# Reshaping a nanobody against a Lachnospiraceae acylphosphatase

The starting design is a nanobody (VHH) modelled on one face of an acylphosphatase from Lachnospiraceae. All structures here, and the effect of every edit, come from computational prediction rather than measurement.

Target sequence: MRLGPSSSENSEKGLKMEEHVRYHMIVSGRVQGVGFRYRVSHAANALGLTGWVTNCWNDTVELEVQGPPDVIGQMLDMAARSEAVWIEEIRKTRMELQKESGFHIR

Starting nanobody: EVQLVESGGGLVQTGDSLRLSCAASGSISENRVMAWFRQAPGKQRELVARVLADWFTSYADFAKVRFTISRDTAKQTVYLQMSSLRPEDTAVYYCAVNRRGQRYWGQGTQVTVSS

Computed backbone of the complex, before any changes:
Amino acid sequence: MRLGPSSSENSEKGLKMEEHVRYHMIVSGRVQGVGFRYRVSHAANALGLTGWVTNCWNDTVELEVQGPPDVIGQMLDMAARSEAVWIEEIRKTRMELQKESGFHIR
Amino acid sequence: EVQLVESGGGLVQTGDSLRLSCAASGSISENRVMAWFRQAPGKQRELVARVLADWFTSYADFAKVRFTISRDTAKQTVYLQMSSLRPEDTAVYYCAVNRRGQRYWGQGTQVTVSS
């Protein structure tokens, strides 16, 4: 068999597409009343992530988000780019994947 | 309540590397967001890099290729590895943490890059 295609090694970058996780997260800091939920939802939908985000009564934001871990990190970075948003801590717990479409504010 | 001490700055030449350290006194959990900022003379303090939780780092555009932030949770320390330094990187470098609605800064460490 003749080894012709020089680009076959480029197609083996698929490991990042194979690792989907679902995280439950509690985000603390200056994250309520500053547009953070909207920023999370906008970033998640732009990145193709699924899940939901909501405010908690104790001034934290709760979310579940599903997708590749590095893309989930990009979502958080995008949401935190406002001077009004100050993330103090992010507590995450892995959970089972779920069938779901879109990312919604609850 | 949180005290941050930066170290590792100094006078270096264009093209050199430096590693800055930020030691935290007091308990800082591995889930805490921490950052490096810098301030050149006459300019506003600007973000260099952040570590978000335990797995994700982000960088300002000028730092994306040349700088690496990392965290050693056991030592309560955050690092900034800087390579290919340029005169425009000359600044006081500060580490920062947000706690109870306030941002805390260290005293800063001077980095000076000569041509």
């Amino acid at each position: 068999m003749r080894l012709g295609p020089s680009s076959s090694e480029n197609s083996e970058k698929g490991l990042k597409m194979e690792e989907h996780v679902r995280y439950h997260m509690i985000v603390s800091g200056r994250v309520q009343g500053v547009g953070f939920r909207y920023r999370v939802s906008h970033a998640a939908n732009a990145l193709g992530l699924t899940g939901w985000v909501t405010n908690c009564w104790n001034d934290t934001v709760e979310l579940e988000v599903q997708g590749p871990p590095d893309v989930i990190g990009q979502m958080l970075d995008m949401a935190a780019r406002s001077e009004a948003v100050w993330i103090e801590e992010i507590r995450k717990t892995r959970m089972e994947l779920q069938k779901e479409s879109g990312f919604h504010i609850r | 309540e949180v005290q941050l001490v930066e170290s590792g700055g100094g006078l270096v030449q264009t093209g050199d590397s430096l590693r800055l350290s930020c030691a935290a006194s007091g308990s800082i959990s591995e889930n805490r967001v921490m950052a490096w900022f810098r301030q050149a003379p006459g300019k506003q303090r600007e973000l260099v890099a952040r570590v978000l939780a335990d797995w994700f780092t982000s960088y300002a555009d000028f730092a994306k290729v040349r700088f690496t932030i990392s965290r050693d949770t056991a030592k309560q320390t955050v690092y900034l590895q800087m390579s290919s330094l340029r005169p425009e990187d000359t600044a006081v470098y500060y580490c920062a943490v947000n706690r109870r609605g306030q941002r805390y800064w260290g005293q800063g460490t001077q980095v000076t890059v000569s041509s």

Residues are numbered sequentially along each chain, not by an antibody scheme.

The nanobody sits across a helix and the neighbouring strands of the target. In CDR1, N31 and V33 pair backbone to backbone with target I90 and E88, while R32 forms salt bridges with target E88 and E89. CDR2 covers the helix: R50 pairs with target D77, L52 rests on target L76 and D77, and W55 and F56 lie around target G73. From CDR3, N98 and R103 lean on target W86.

## 1. L52W

L52W is predicted to stabilize the complex. The CDR2 leucine touches only target L76 and D77, whereas tryptophan also reaches A80, I87 and I90. Its broad ring probably fills the largely hydrophobic space between helix and strand, outweighing losses nearby, such as the salt bridge from binder D54 to target K92. The edit is carried forward.

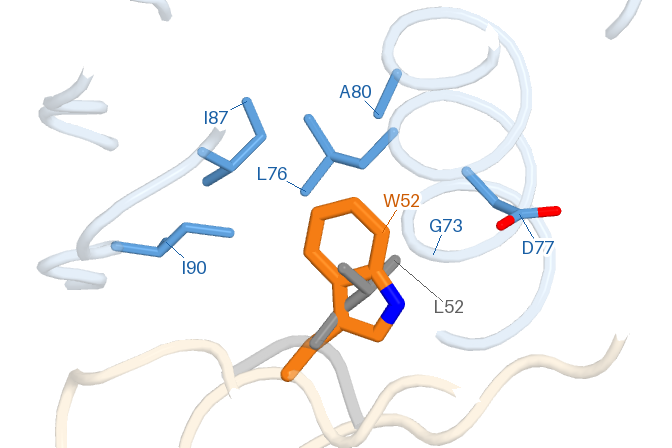
L52W near target L76, D77, A80, I87 and I90, with the old side chain in gray, the new one in orange and target residues in blue, as in every close-up. These views use one predicted model apiece and draw its polar contacts as dashes; the text goes by what most predictions agree on, which may be fewer bonds.

## 2. S29G

The S29G variant ranks worse than the best design so far. In CDR1, serine only grazes target E89, and glycine makes no lasting contact. Binder R32 and V33 also lose packing on target E88 and I87, so glycine's flexibility may loosen the loop. Serine stays.

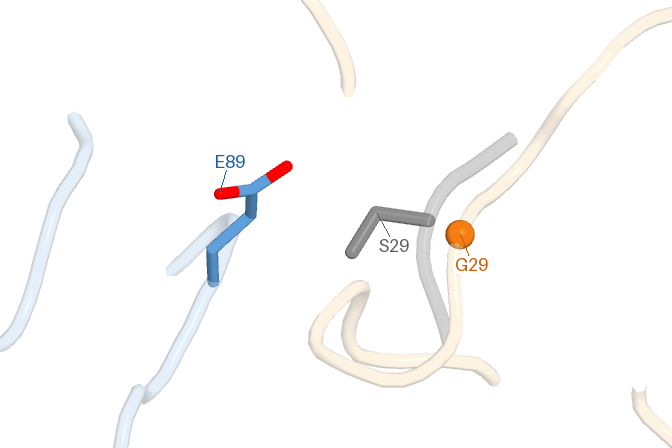
S29G beside target E89.

## 3. R32Y and W55M

With R32Y and W55M together, the nanobody is expected to be a stronger binder. Y32 gives up arginine's salt bridges but still rests on target E89. M55 leaves target M25, I72, G73 and L76, and lies against Y23, P69 and K92.

The pose shifts, bringing binder F56 onto target Y23 and M25 and restoring the bridge from binder D54 to target K92. Neither edit can be credited alone, and both are carried forward.

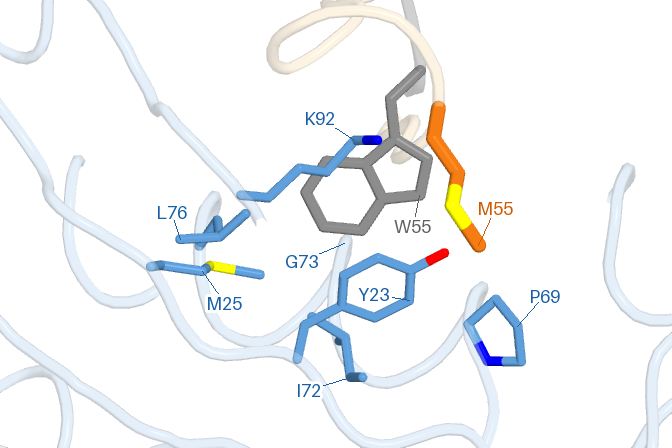
W55M among target Y23, M25, P69, I72, G73, L76 and K92.

## 4. R103W

R103W leaves predicted binding about the same. The CDR3 arginine lies against target W86, but tryptophan finds no stable contact, and binder N98 loses its hold on the target strand. A new salt bridge from binder R99 to target E88 may help compensate. The edit is dropped.

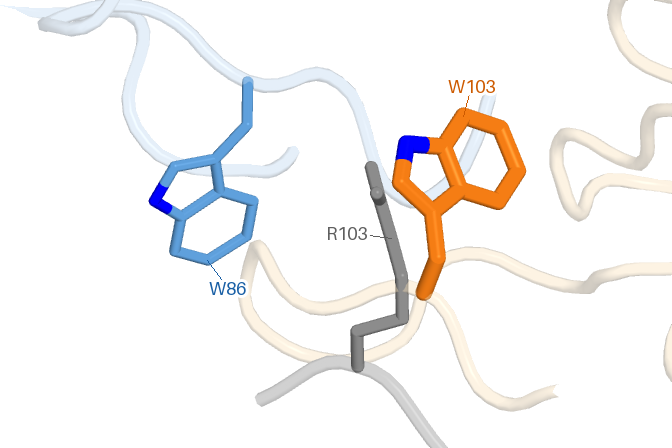
R103W near target W86.

## 5. N31P

N31P is predicted to weaken binding. Asparagine lies along target E89, I90 and R91 and shares a backbone hydrogen bond with I90, while proline keeps only the R91 contact. Proline has no amide hydrogen and restricts the backbone, which likely makes it a poor fit for pairing with a strand. N31 stays.

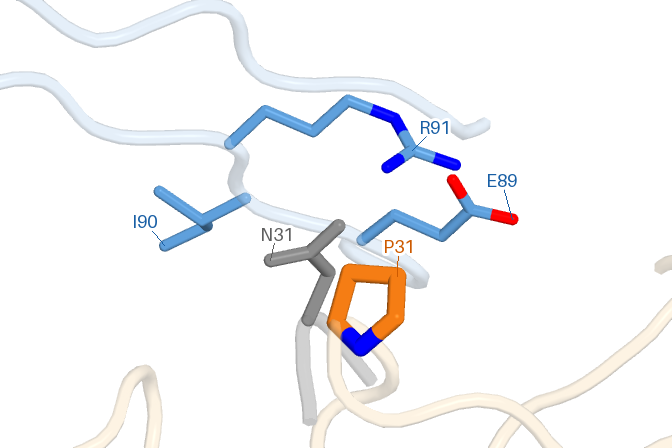
N31P alongside target E89, I90 and R91.

## 6. N98H and G101R

Combining N98H and G101R in CDR3 makes little difference to the ranking. H98 still touches target W86, but loses asparagine's packing on E88 and hydrogen bond to the I87 backbone. R101 trades glycine's backbone hydrogen bond to target E88 for packing on W86. Gains and losses may cancel, and neither edit is kept.

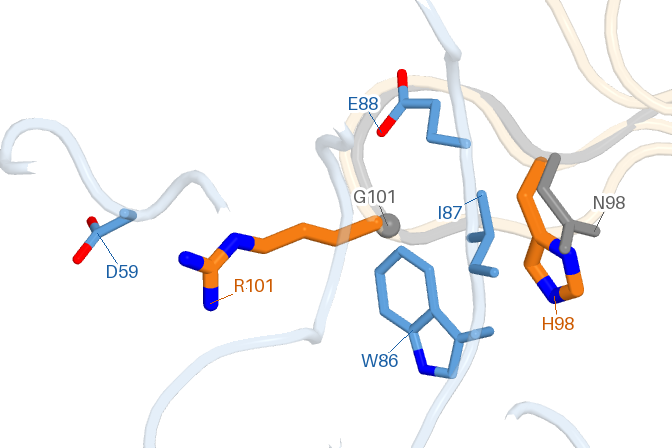
N98H and G101R with target W86, I87 and E88.

## 7. V33I

The V33I variant ranks level with the best design so far. Isoleucine preserves valine's backbone bond to target E88 and packing on I87, and adds contact with E88 and I90. Both side chains are hydrophobic and beta-branched, well suited to strand pairing, so valine may already supply what is needed. It stays.

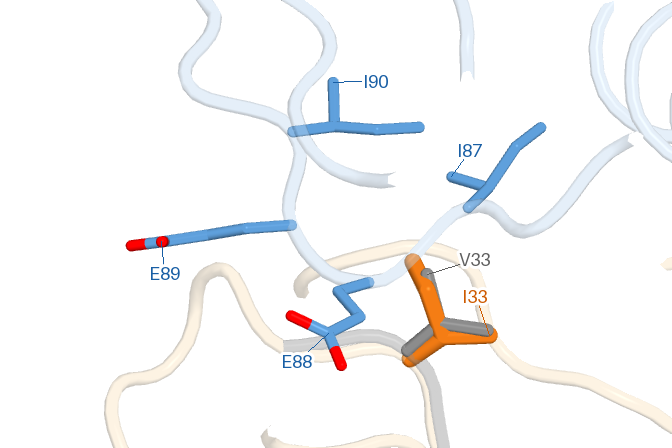
V33I against target I87, E88, E89 and I90.

## 8. Y32N and V33K

Together, Y32N and V33K are predicted to destabilize the complex severely. N32 touches target E89 as tyrosine does. K33 keeps the backbone bond to target E88 but loses the packing on I87. A charge beside this hydrophobic patch could be costly, although the pair does not isolate that cause. Both edits are discarded.

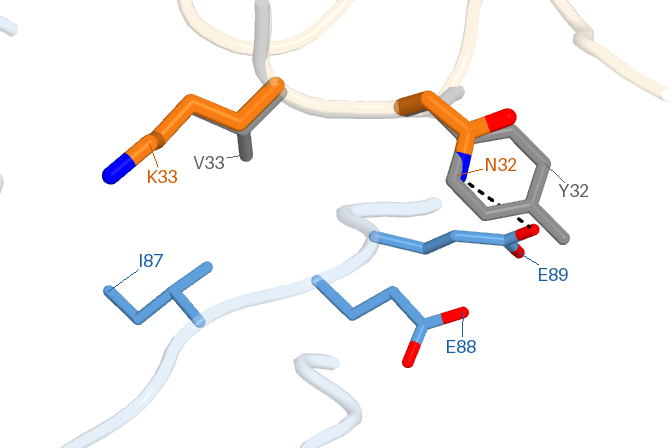
Y32N and V33K near target I87, E88 and E89.

## 9. G101K

G101K has no appreciable effect on predicted binding. Lysine makes the same backbone hydrogen bond to target E88 as glycine, and its charge finds no partner. A main-chain contact can survive a very different side chain. Glycine is retained.

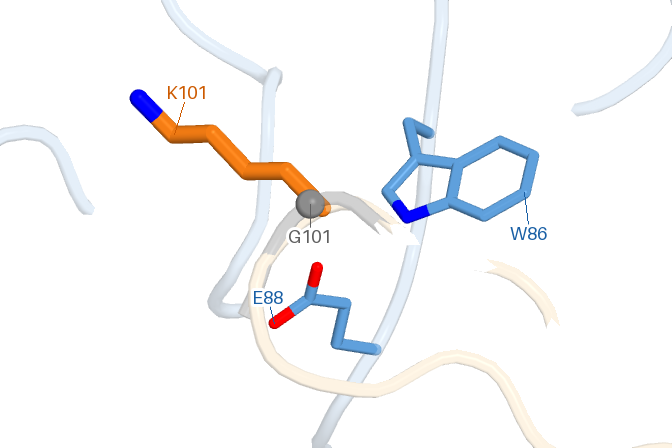
G101K near target W86 and E88.

## 10. R103F

R103F is expected to give a much weaker binder. Phenylalanine rests on target W86 just as arginine does, but binder N98 loses its contacts with target I87 and E88, and binder M55 leaves target P69. R103W disturbs N98 too without a penalty, so the contacts do not explain this drop. Arginine stays.

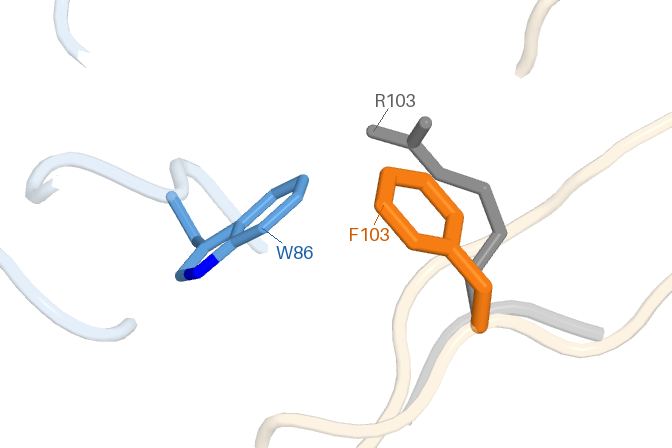
R103F beside target W86.

## 11. Y32N and N98V

Pairing Y32N with N98V leaves the complex about as stable in the prediction. N32 adds a hydrogen bond to target E89, while V98 keeps the packing on target W86 and E88 but loses the bond to the I87 backbone. Since N32 is tolerated here, V33K becomes the likelier cause of the drop in variant 8. Neither edit is adopted.

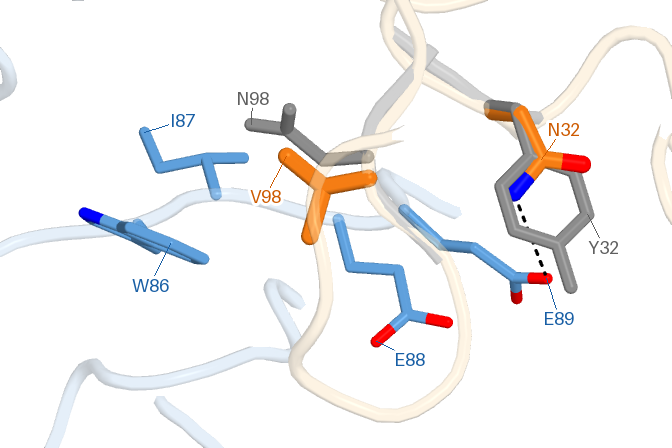
Y32N and N98V along target W86, I87, E88 and E89.

## 12. R99H

With R99H, the ranking hardly moves. Arginine and histidine both merely brush target E88, suggesting that this CDR3 side chain contributes little. Binder N31 loses contact with target E89 at no evident cost. The edit is not kept.

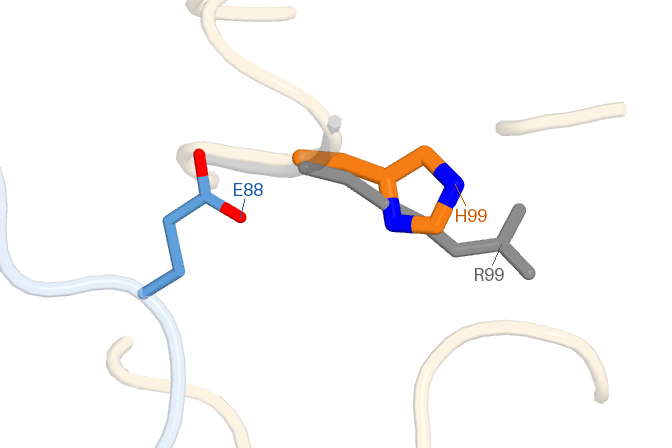
R99H near target E88.

## 13. R99S

R99S is likewise predicted to be neutral. Serine skims target E88 as arginine does, while CDR2 contacts reshuffle around target K92. Position 99 appears to need neither length nor charge, but with nothing gained, arginine remains.

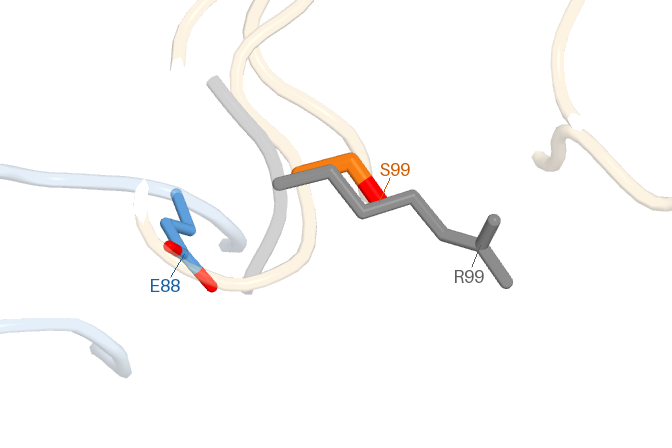
R99S near target E88.

## 14. Y32K

Y32K is predicted to weaken binding. Lysine keeps tyrosine's contact with target E89 and even adds a salt bridge, while binder A53 replaces M55 against target K92. These contacts offer no clear cause. Still, arginine's bridges from this position were also dispensable, so charge pairing here seems to be worth little. Tyrosine stays.

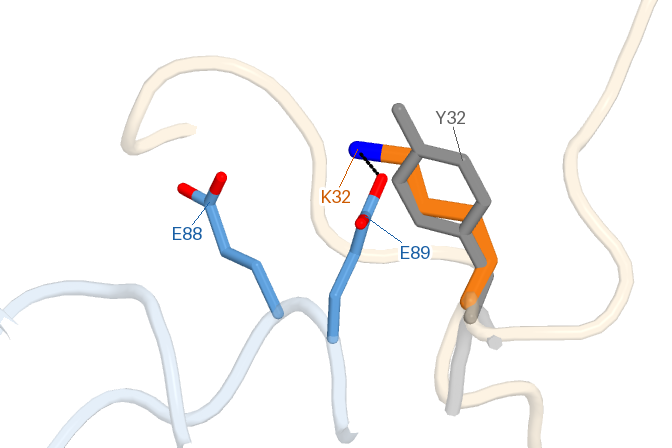
Y32K beside target E88 and E89.

## 15. S58T

The S58T variant is expected to bind about as well as the best design so far. In CDR2, serine rests on target D77, and threonine adds a hydrogen bond to it and a contact with G73. Binder M55 and F56 gain some contacts and lose others, perhaps leaving no net benefit. Serine is retained.

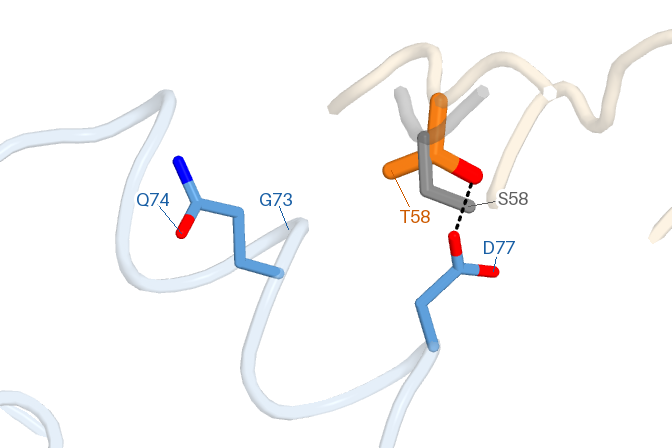
S58T near target G73, Q74 and D77.

## 16. F56V

F56V is predicted to strengthen binding. Phenylalanine spreads over target Y23, M25, P69, I72 and K92, whereas valine touches just Y23 and I72. Meanwhile binder V33 gains packing on target E89 and I90, and binder A53 meets target K92, although D54 loses its salt bridge and M55 slips off target Y23 and P69. The smaller side chain may let the nanobody settle better against the strand. The edit is carried forward.

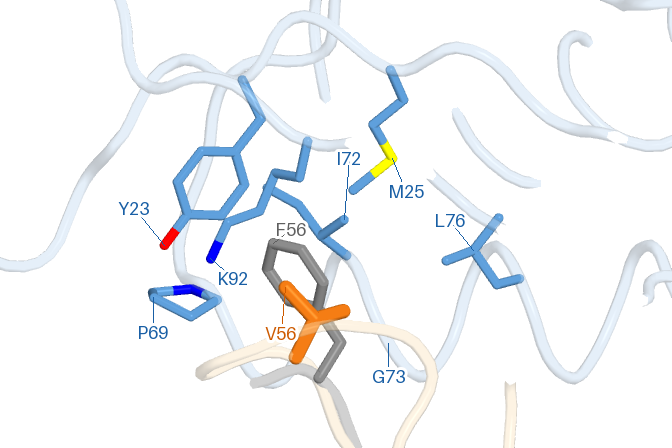
F56V among target Y23, M25, P69, I72, G73, L76 and K92.

## 17. D54E

D54E ranks no better and no worse. Aspartate and glutamate make the same backbone hydrogen bond to target K92, and the longer side chain does not recover the salt bridge. Aspartate stays.

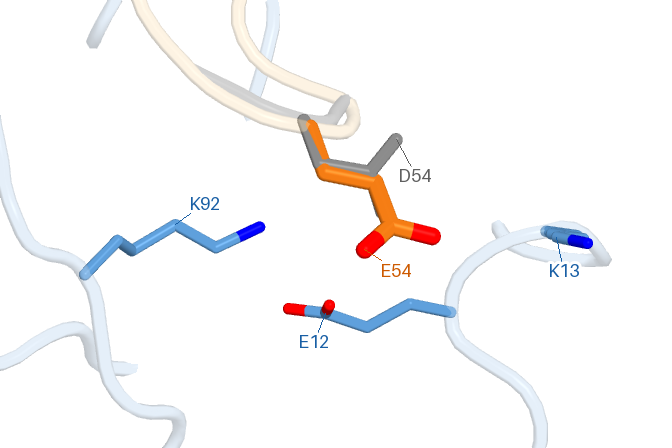
D54E with target E12, K13 and K92.

## 18. W52L

Restoring leucine with W52L is predicted to destabilize the complex drastically. Tryptophan now lies against target G73, L76, D77, I87 and I90 and hydrogen-bonds to the G73 backbone. With leucine, the model cannot place the nanobody reliably. This agrees with variant 1 and suggests that the ring anchors the interface. W52 stays.

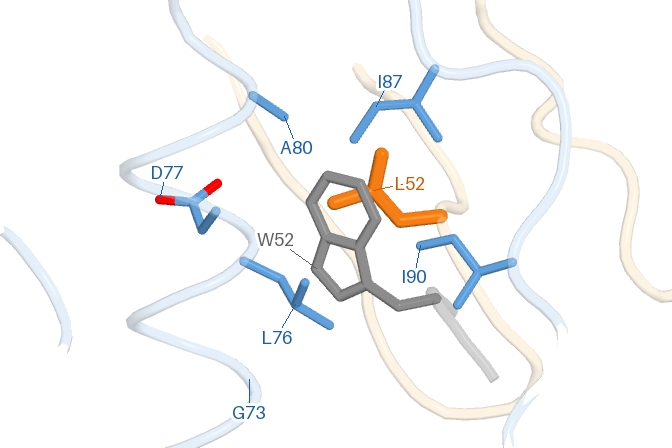
W52L near target G73, L76, D77, A80, I87 and I90.

## 19. N98W

N98W ranks far worse. Asparagine fits against target W86 and E88 and bonds to the I87 backbone, but tryptophan yields no dependable binding pose. Histidine and valine were tolerated in paired edits without that bond, so excess bulk is the more plausible problem. N98 is retained.

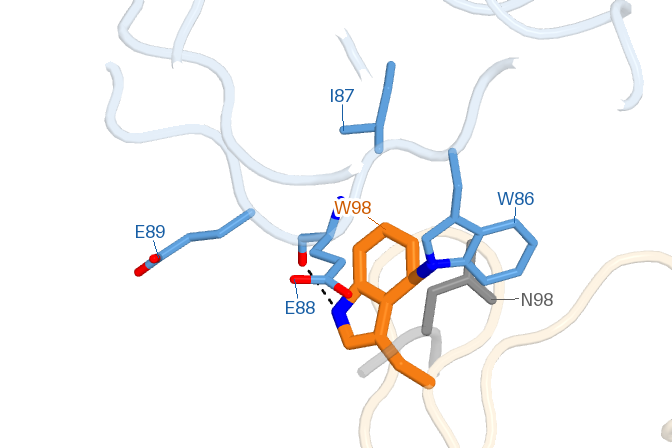
N98W near target W86, I87, E88 and E89.

## The final design

The best design overall is variant 16, which carries R32Y, L52W, W55M and F56V. It ranks far better than the start, and its interface is predicted with confidence.

Final nanobody: EVQLVESGGGLVQTGDSLRLSCAASGSISENYVMAWFRQAPGKQRELVARVWADMVTSYADFAKVRFTISRDTAKQTVYLQMSSLRPEDTAVYYCAVNRRGQRYWGQGTQVTVSS

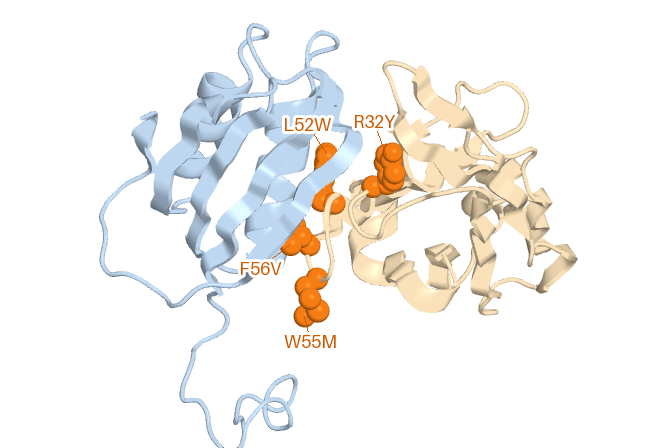
The final complex, with the target in pale blue, the binder in pale orange and the side chains that differ from the start as orange spheres.

## What this target wants from a binder

Above all, the predictions favor tryptophan at binder position 52, spanning the helix at target G73, L76 and D77 and the strand at I87 and I90. Nearby, they prefer compact valine to phenylalanine at position 56, against target Y23 and I72. Binder R50 supplies a salt bridge to target D77, though it was never varied.

They also favor backbone pairing from binder positions 31 and 33 to target I90 and E88, with valine or isoleucine at 33. A neutral residue such as tyrosine suits position 32, although Y32 and M55 were only introduced together. Beside target W86, the models favor a modestly sized residue at binder position 98 and keeping arginine at 103. Positions 54, 58, 99 and 101 tolerate the substitutions tried.

The predictions argue against glycine at binder position 29, proline at 31, lysine at 32 and probably at 33, leucine at 52, tryptophan at 98 and phenylalanine at 103. Despite the target's acidic residues, they reward a well-fitted hydrophobic anchor and intact strand pairing more than added positive charge.